# Refining a minibinder against an Acidobacteriota phosphatase domain

A methionine juts from a helix of the target, a tyrosine specific protein phosphatases domain-containing protein from an Acidobacteriota bacterium. Around it lie small hydrophobic side chains, a proline-bearing loop and several charged residues. A 70-residue minibinder lays two helices across this site.

Target sequence: MHAIARSLKRAVKGRDRVDTHMGEPEIKIEVASRPEAADILSSPTRCAEVTCLVSIGDLHDQLPAGYDNVPRKLRLLVADVMTEEGATQEDVQQIIRLAESLRLNTGKVLIHCEAGVSRSPAAALIMYACWLGPGHEREAMARVLMQRPVAVPNRRMVALADRLLALRGRLLEVLG

Starting binder: MSEERRELLEELLEAAIAVFEQILKLQKELVKMLKSGSDDEDIEDEAQHLRKFMRAYIILMEVYEKVASE

Structure prediction before any mutation:
């Protein structure tokens, strides 16, 4: 009890220290393709762990089977391109707002796109960047790569997030 | 070290090990393709796949080293 109280005081007083005070939230991210998401959402046990579904596709992409099984959803209509037909500032703003709203949640955020290699890894990277804070962009990328080592996060989405989070190119830089 | 830090180090190393195993597999396949005279496009696709795993390995180990040195 006494040690816990001292830890809490230090955490509050250390608010200016980004790396040790901010801590990663309890809620977990899982990145998936549309078929992988469908497998998860169709399994009662696995679906029950999904606190929030982030579903990314273009106008012609199918929703994953079981989409309606998760009450809390964010559907983003985002083409996997670098042009203005791709992500908008508002799309990325919604991801950022969602990340902040989930800090006290438990369970899992399931993030999928069609292939699971570009748009959903970008959304995951953005959420990790929000949670870990400035200066931890490579750590955020490491969390994405732990799940999807071949991910190539969509550069337009990451560029928009870099600007919105005032990271001065540091988030884009982790893409290589 | 804290339990949280130990868990992160473990997860990073486990991920890095899995990635390293894929690198070895892809390197072996690429050698076979070169020896057998596979199409240049197929060789380049495999090499690109290998480069992605190598990038992942480098980043995971760099973050491991940073966390371990804290």
């Amino acid at each position: 009890m006494h040690a816990i109280a001292r830890s809490l005081k230090r955490a509050v007083k250390g608010r200016d220290r980004v790396d040790t005070h901010m801590g990663e939230p309890e809620i977990k991210i899982e990145v998936a393709s549309r078929p992988e998401a469908a497998d998860i959402l169709s399994s009662p046990t696995r679906c029950a762990e999904v606190t929030c579904l982030v579903s990314i596709g273009d106008l012609h992409d199918q929703l994953p089977a079981g989409y309606d099984n998760v009450p809390r959803k964010l559907r983003l209509l985002v083409a996997d391109v670098m042009t203005e037909e791709g992500a908008t500032q508002e799309d990325v703003q919604q991801i950022i707002r969602l990340a902040e709203s989930l800090r006290l949640n438990t369970g899992k955020v399931l993030i999928h796109c069609e292939a699971g290699v570009s748009r959903s890894p970008a959304a995951a990277l953005i959420m990790y960047a929000c949670w870990l804070g400035p200066g931890h962009e490579r750590e955020a990328m490491a969390r994405v790569l732990m799940q999807r080592p071949v991910a190539v996060p969509n550069r337009r989405m990451v560029a928009l997030a870099d600007r919105l989070l005032a990271l001065r190119g540091r988030l884009l830089e982790v893409l290589g | 070290m804290s339990e949280e830090r130990r868990e992160l180090l473990e997860e990073l190393l486990e991920a890095a090990i899995a990635v390293f195993e894929q690198i070895l597999k892809l390197q072996k396949e690429l050698v076979k393709m070169l020896k057998s005279g596979s199409d240049d496009e197929d060789i380049e696709d495999e090499a690109q796949h290998l480069r992605k795993f190598m990038r992942a390995y480098i980043i995971l180990m760099e973050v491991y080293e940073k966390v371990a040195s804290e």

All structures and effects here come from a model, so they are plausible predictions that no experiment has checked. Each mutant is made from, and compared with, the best design up to that point, called the baseline.

## 1. E11R

Replacing E11 with arginine in the binder's first helix gives a predicted gain. Both side chains rest against the target's M146, as either can through its aliphatic stem. The charge reverses and the binder shifts its pose, but position 11 finds no new partner, so the contacts leave the gain unexplained. R11 joins the baseline.

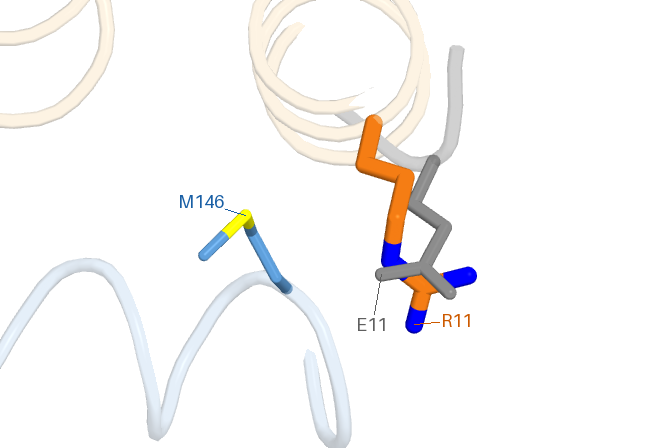
E11R beside target M146, with the old side chain gray, the new one orange and target residues blue, as in all the close-ups. Dashes in these pictures mark polar contacts in a single prediction; the discussion ignores those that don't recur across predictions.

## 2. R55I

With R55I, in the second helix, predicted affinity is essentially unchanged. The binder's arginine forms a salt bridge with target E173, hydrogen-bonds to its backbone and touches G176, but it also sits near the like charge of target R138. Isoleucine keeps only the G176 contact. Losing attraction and repulsion together may roughly cancel out. R55 stays.

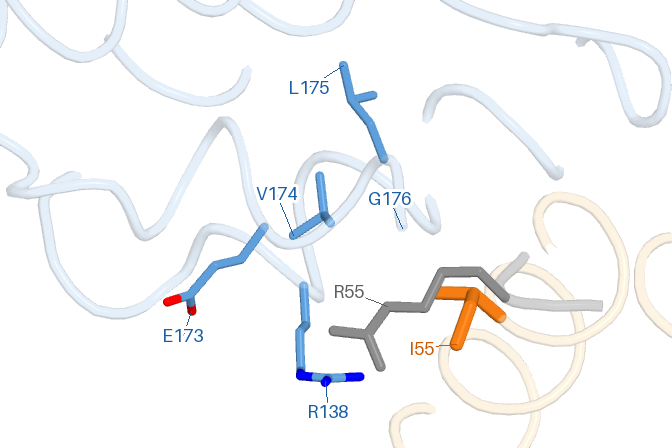
R55I with target R138, E173, V174, L175 and G176.

## 3. V63L

The V63L mutant ranks lower. In the second helix, valine fits against target R138 and A142, whereas leucine leaves both and meets E139. The pose shifts, and the binder's I59 picks up A142. The longer side chain probably cannot sit where the compact valine does, so V63 is retained.

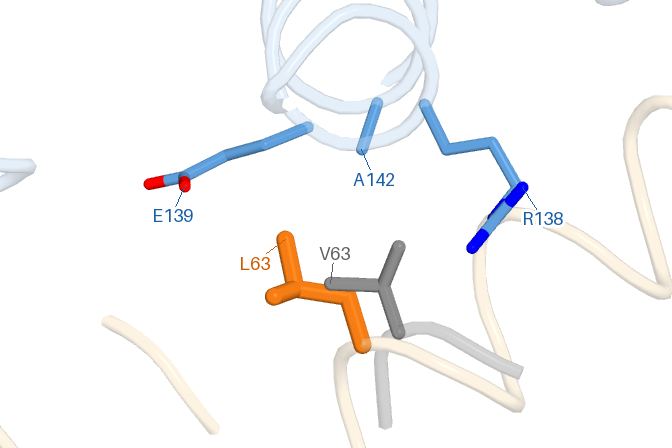
V63L with target R138, E139 and A142.

## 4. L60F

L60F ranks level with the baseline. This second-helix leucine covers target A142 and L145, and phenylalanine reaches M146 as well. As the pose shifts, the binder's K52 gains target V150 and its F53 gains P149. However, binder residues L8 and A15 lose M146, A18 loses P149, and R11 approaches the positive target R143. The ring seems to redistribute contact without a net benefit, and L60 remains.

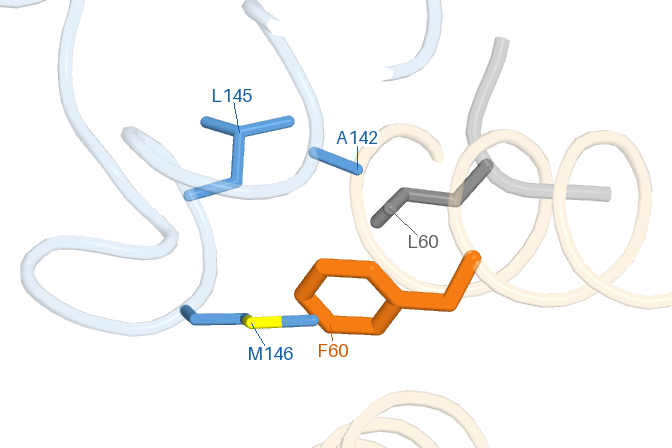
L60F with target A142, L145 and M146.

## 5. E4S

Replacing E4 with serine brings neither a predicted gain nor a loss. Near the start of the first helix, neither residue holds a steady contact with the target, so removing this charge has little to act on. The baseline is unchanged.

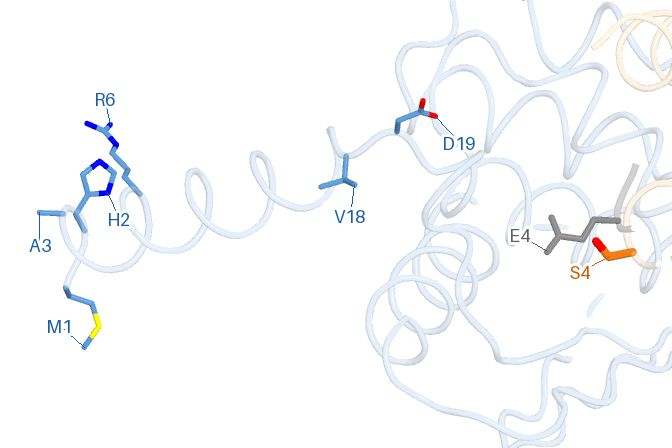
E4S with target M1, H2, A3, R6, V18 and D19.

## 6. I59D

I59D causes a large predicted loss. From the second helix, isoleucine nestles among target R138, M141 and V174. With aspartate, the model finds no reliable placement for the binder. A nearby arginine might seem to invite an acid, but the other two partners are hydrophobic, and a short carboxylate would probably give up its water there with little in return. I59 is kept.

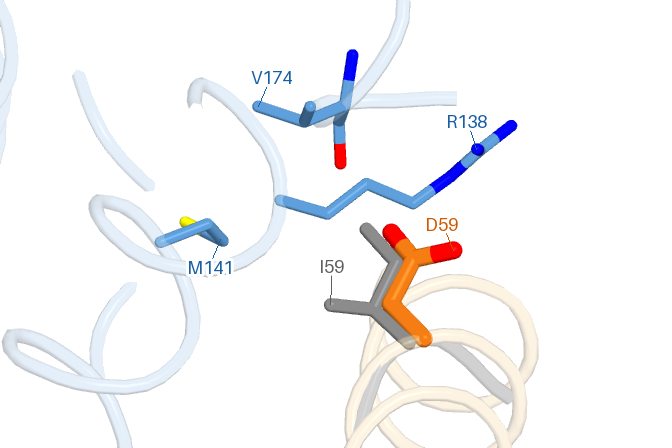
I59D laid onto the earlier design's pose, with target R138, M141 and V174.

## 7. I58E

The I58E mutant is superior by the score. Neither the old nor the new side chain at this second-helix position makes steady contact with the target, so the contacts offer no explanation. Glutamate may simply suit a solvent-facing position better than isoleucine does. The baseline now carries R11 and E58.

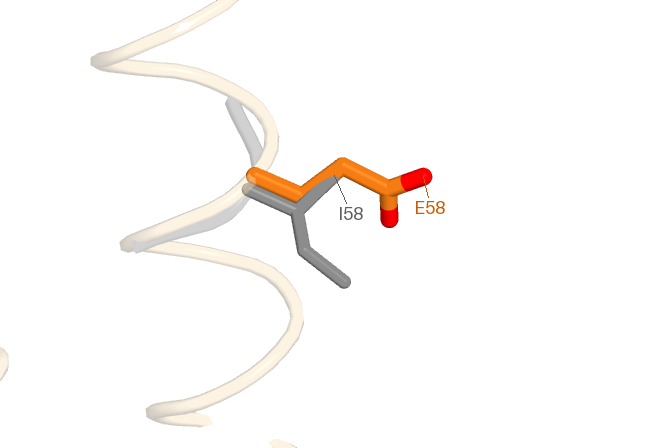
I58E, with no target residue close enough to be drawn.

## 8. Q48D, F53A and K66D

Together, Q48D, F53A and K66D leave the ranking about where it was. All three lie in the second helix. Position 48 has no lasting target contact before or after. Alanine gives up the hold that F53 has on target V150 and V152, and aspartate gives up K66's salt bridge to target E139. The binder's R55 also loses its bridge to E173.

These contacts appear dispensable in this combination, although opposing effects could be hidden within it. None of the replacements is carried forward.

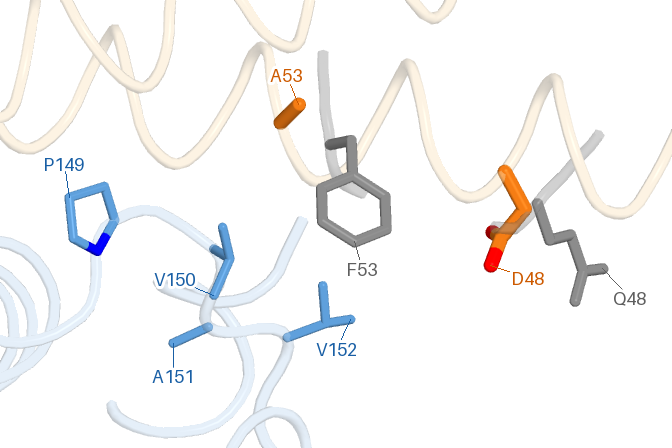
F53A and Q48D with target P149, V150, A151 and V152.

## 9. A15D, Q22M and R55H

The mutant combining A15D, Q22M and R55H ranks far lower. In the baseline, first-helix residues A15 and Q22 touch target M146 and V150 respectively, while R55 engages E173 and G176. The mutant has no dependable pose from which to read new contacts.

A charge at position 15, pressed against methionine, is a plausible culprit, particularly since position 55 tolerates isoleucine. No replacement here is tested alone, however, so the cause is uncertain. All three are dropped.

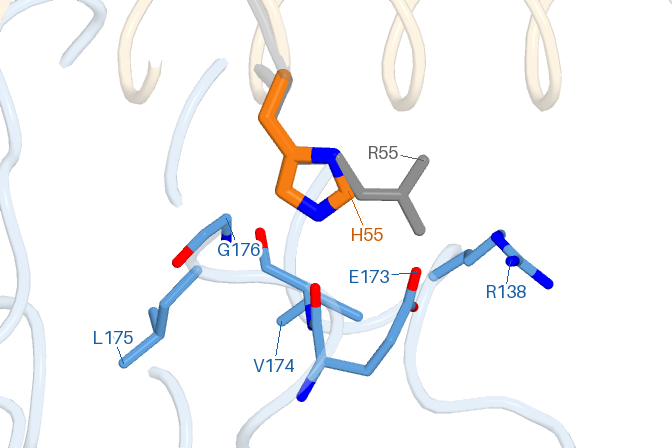
R55H laid onto the earlier design's pose, with target R138, E173, V174, L175 and G176.

## 10. K66E

Predicted affinity holds steady with K66E. Late in the second helix, lysine pairs with target E139, and glutamate pairs with the adjacent R138 instead. The binder's R55 also loses its close approach to R138. With opposite charges side by side, the target offers a partner for either sign, which may explain the even trade. The baseline keeps K66.

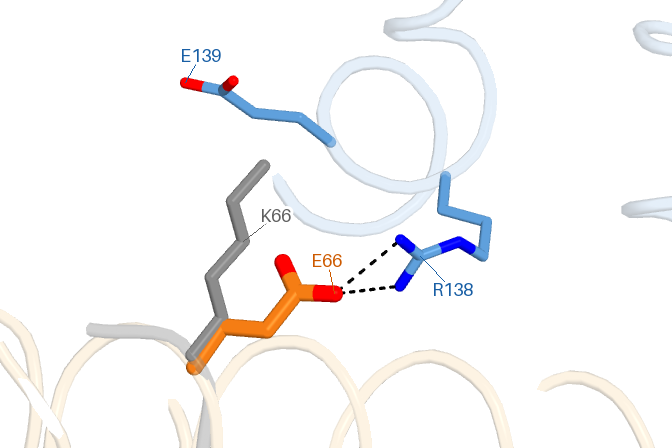
K66E with target R138 and E139.

## 11. L8E

L8E makes no appreciable difference to the score. This first-helix position exchanges a hydrophobic contact with target M146 for a salt bridge to target R143. Elsewhere in the binder, V63 gains contact with E139 and R55 loses its bridge to E173. The new ion pair may only repay what is lost, and the replacement is not adopted.

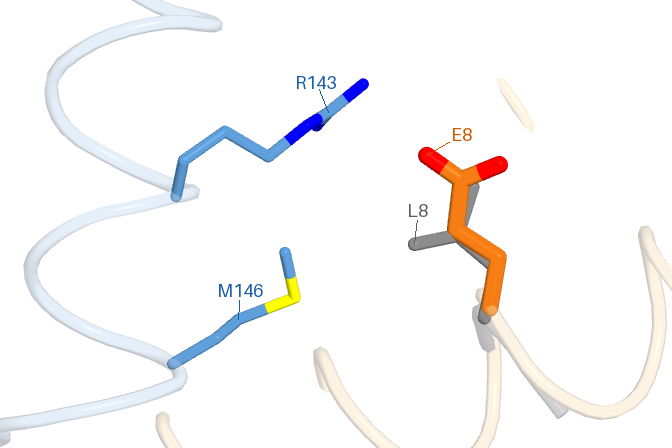
L8E with target R143 and M146.

## 12. A56S

The A56S mutant ranks alongside the baseline. Alanine and serine both lie against target L145 from the second helix, suggesting room for a small hydroxyl group. The salt bridges from binder R55 to target E173 and from binder K66 to target E139 disappear without an evident net cost. The baseline stays as it is.

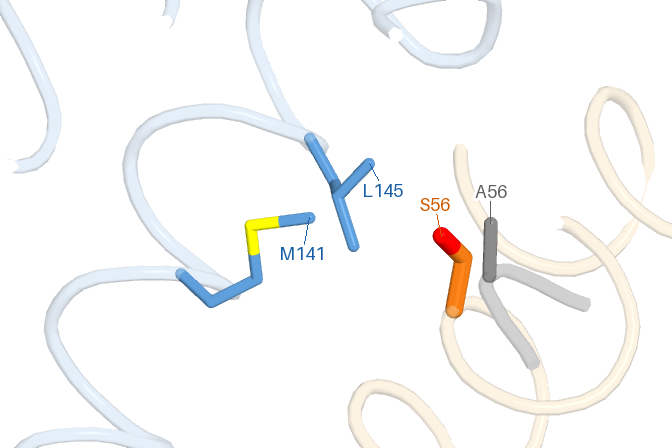
A56S with target M141 and L145.

## 13. L12F, R55K and E62D

With L12F, R55K and E62D, predicted affinity decreases. In the first helix, F12 keeps leucine's contact with target M146 and adds A142. In the second, K55 loses arginine's bonds to E173 and touches V174 and G176, while staying near the positive R138. D62 preserves glutamate's salt bridge to R138.

The binder's E58 also gains a bridge to R138 and its I59 reaches A142, while K66 loses E139. This mutant alone cannot show which replacement is costly, and the set is discarded.

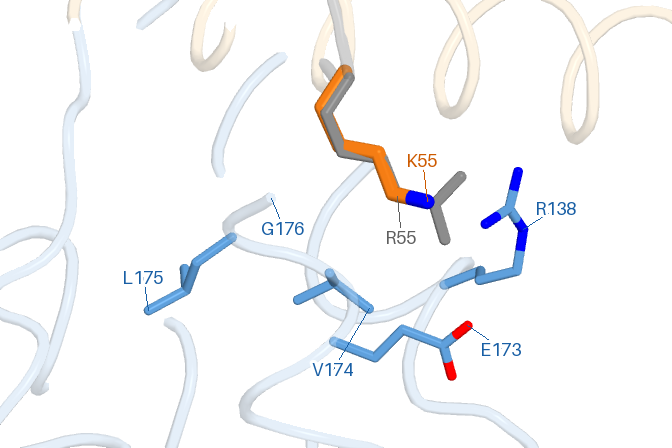
R55K with target R138, E173, V174, L175 and G176.

## 14. L12F

On its own, L12F is inferior by the score. Phenylalanine again touches target A142 as well as M146, where leucine touches only M146. The rigid ring may fit less comfortably against the target helix despite its longer reach. This replacement could account for the preceding loss, though that does not establish that R55K and E62D are harmless. L12 stays.

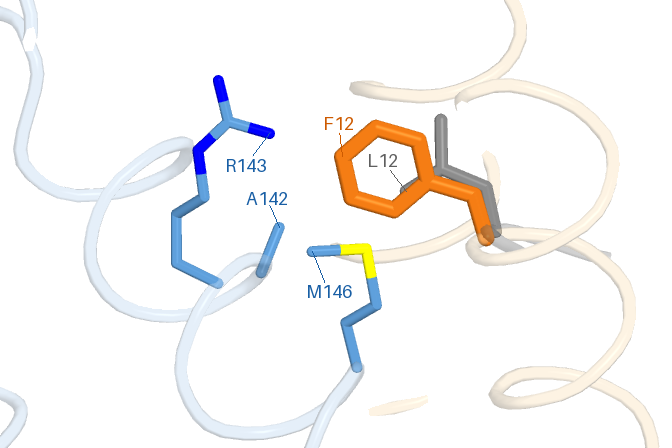
L12F with target A142, R143 and M146.

## 15. E70R

E70R has no clear effect on predicted affinity. At the binder's tail, glutamate has no stable partner, and arginine only grazes target E139. Meanwhile, the binder's K66 loses its bridge to that residue. A glancing contact from a probably mobile terminus seems to add little, and E70 remains.

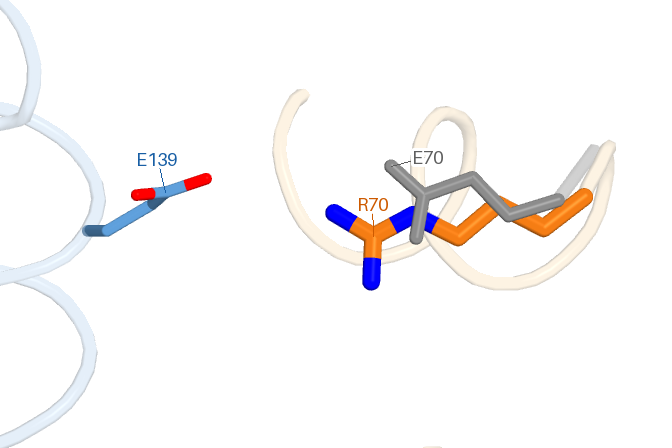
E70R with target E139.

## 16. Q22E

Replacing Q22 with glutamate yields a similar rank. Both side chains lean on target V150 from the first helix. They are nearly identical in shape, and the charged tip can presumably stay in water while the stem makes the contact. The baseline retains Q22.

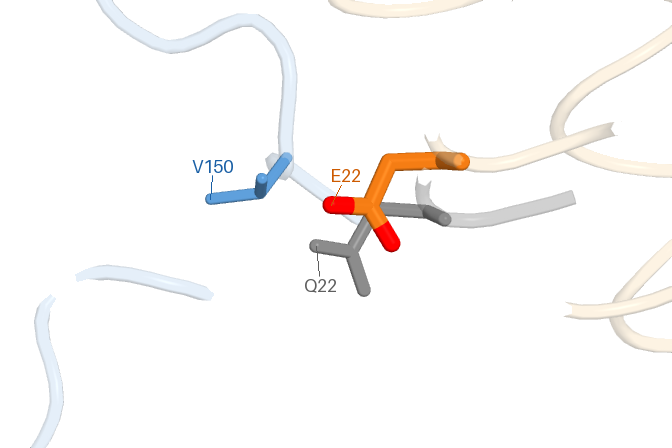
Q22E with target V150.

## 17. A18I, K52D and A56L

Combining A18I, K52D and A56L produces a large predicted loss. In the baseline, first-helix A18 meets target P149. In the second helix, K52 just brushes target V152 and L175, and A56 sits against L145. The model cannot settle on a binding arrangement for the mutant.

Enlarging two alanines at the interface may push the helices off the target, but the charge reversal could also contribute. These effects cannot be separated, and none of the replacements is kept.

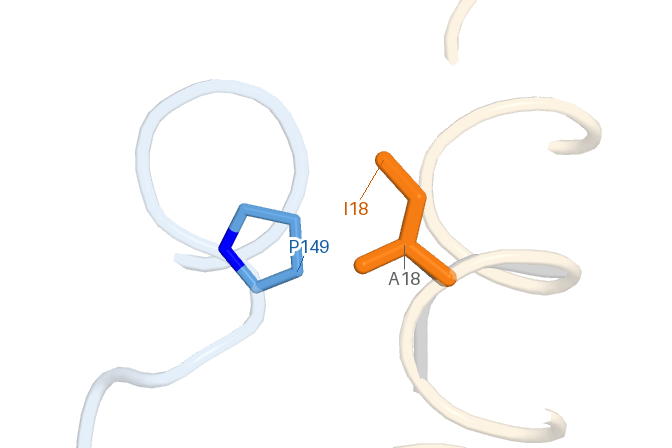
A18I laid onto the earlier design's pose, with target P149.

## 18. A18V, A56S and K66E

The mutant with A18V, A56S and K66E ranks higher. V18 maintains alanine's contact with target P149, S56 stays against L145, and E66 trades the E139 salt bridge for one with R138. The binder's A15 gains contact with P149, and its R55 no longer sits close to R138.

A56S and K66E are each neutral alone, which makes a snugger fit of valine against proline an appealing explanation. A18V is never tested alone, however, so the gain belongs to the combination. All three replacements enter the baseline.

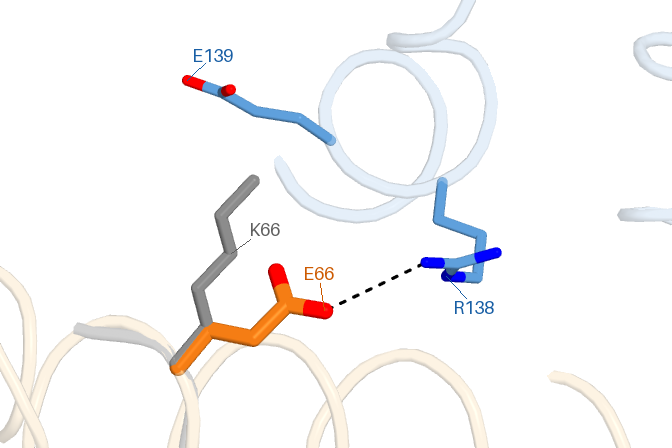
K66E with target R138 and E139.

## What this target wants from a binder

The best design carries E11R, A18V, A56S, I58E and K66E. It ranks far above the starting binder, and its interface is predicted with confidence.

Final binder: MSEERRELLERLLEAAIVVFEQILKLQKELVKMLKSGSDDEDIEDEAQHLRKFMRSYEILMEVYEEVASE

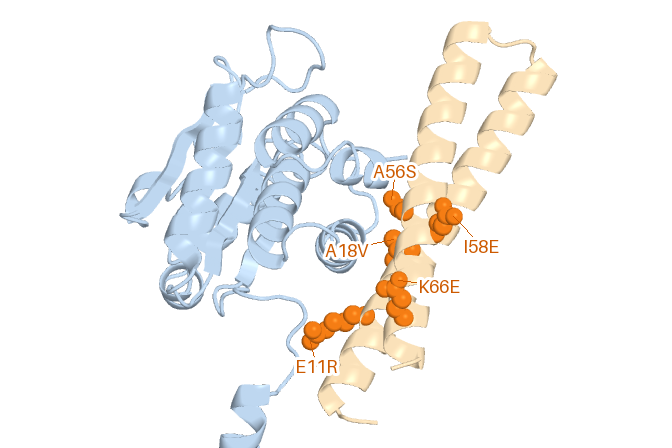
The whole final complex, with the target pale blue, the binder pale orange and side chains that differ from the start shown as orange spheres.

The predictions favor a mostly hydrophobic interface built from modestly sized side chains. In the binder's second helix, I59 meets target R138, M141 and V174, L60 covers A142 and L145, and V63 fits against R138 and A142. Position 59 appears to need a nonpolar residue and position 63 a compact one. Position 56, facing L145, accepts alanine or serine.

In the first helix, binder L8, R11 and L12 gather around target M146, with arginine preferred to glutamate at 11 and leucine to phenylalanine at 12. Binder A15, V18 and V19 cover target P149, while Q22 and the second helix's F53 reach V150.

Charged contacts look more negotiable. Binder E62 and E66 pair with target R138, and R55 pairs with E173, yet single replacements at 55 and 66 leave the rank much the same. Away from steady target contact, glutamate is favored over isoleucine at 58.

The predictions argue most clearly against aspartate at 59, and also against leucine at 63 and phenylalanine at 12. An acid at 15 and bulky residues at 18 and 56 deserve caution, although that evidence comes only from combined replacements. On this surface, the model does not reliably reward extra contacts, and larger side chains often seem to fit no better than those they replace.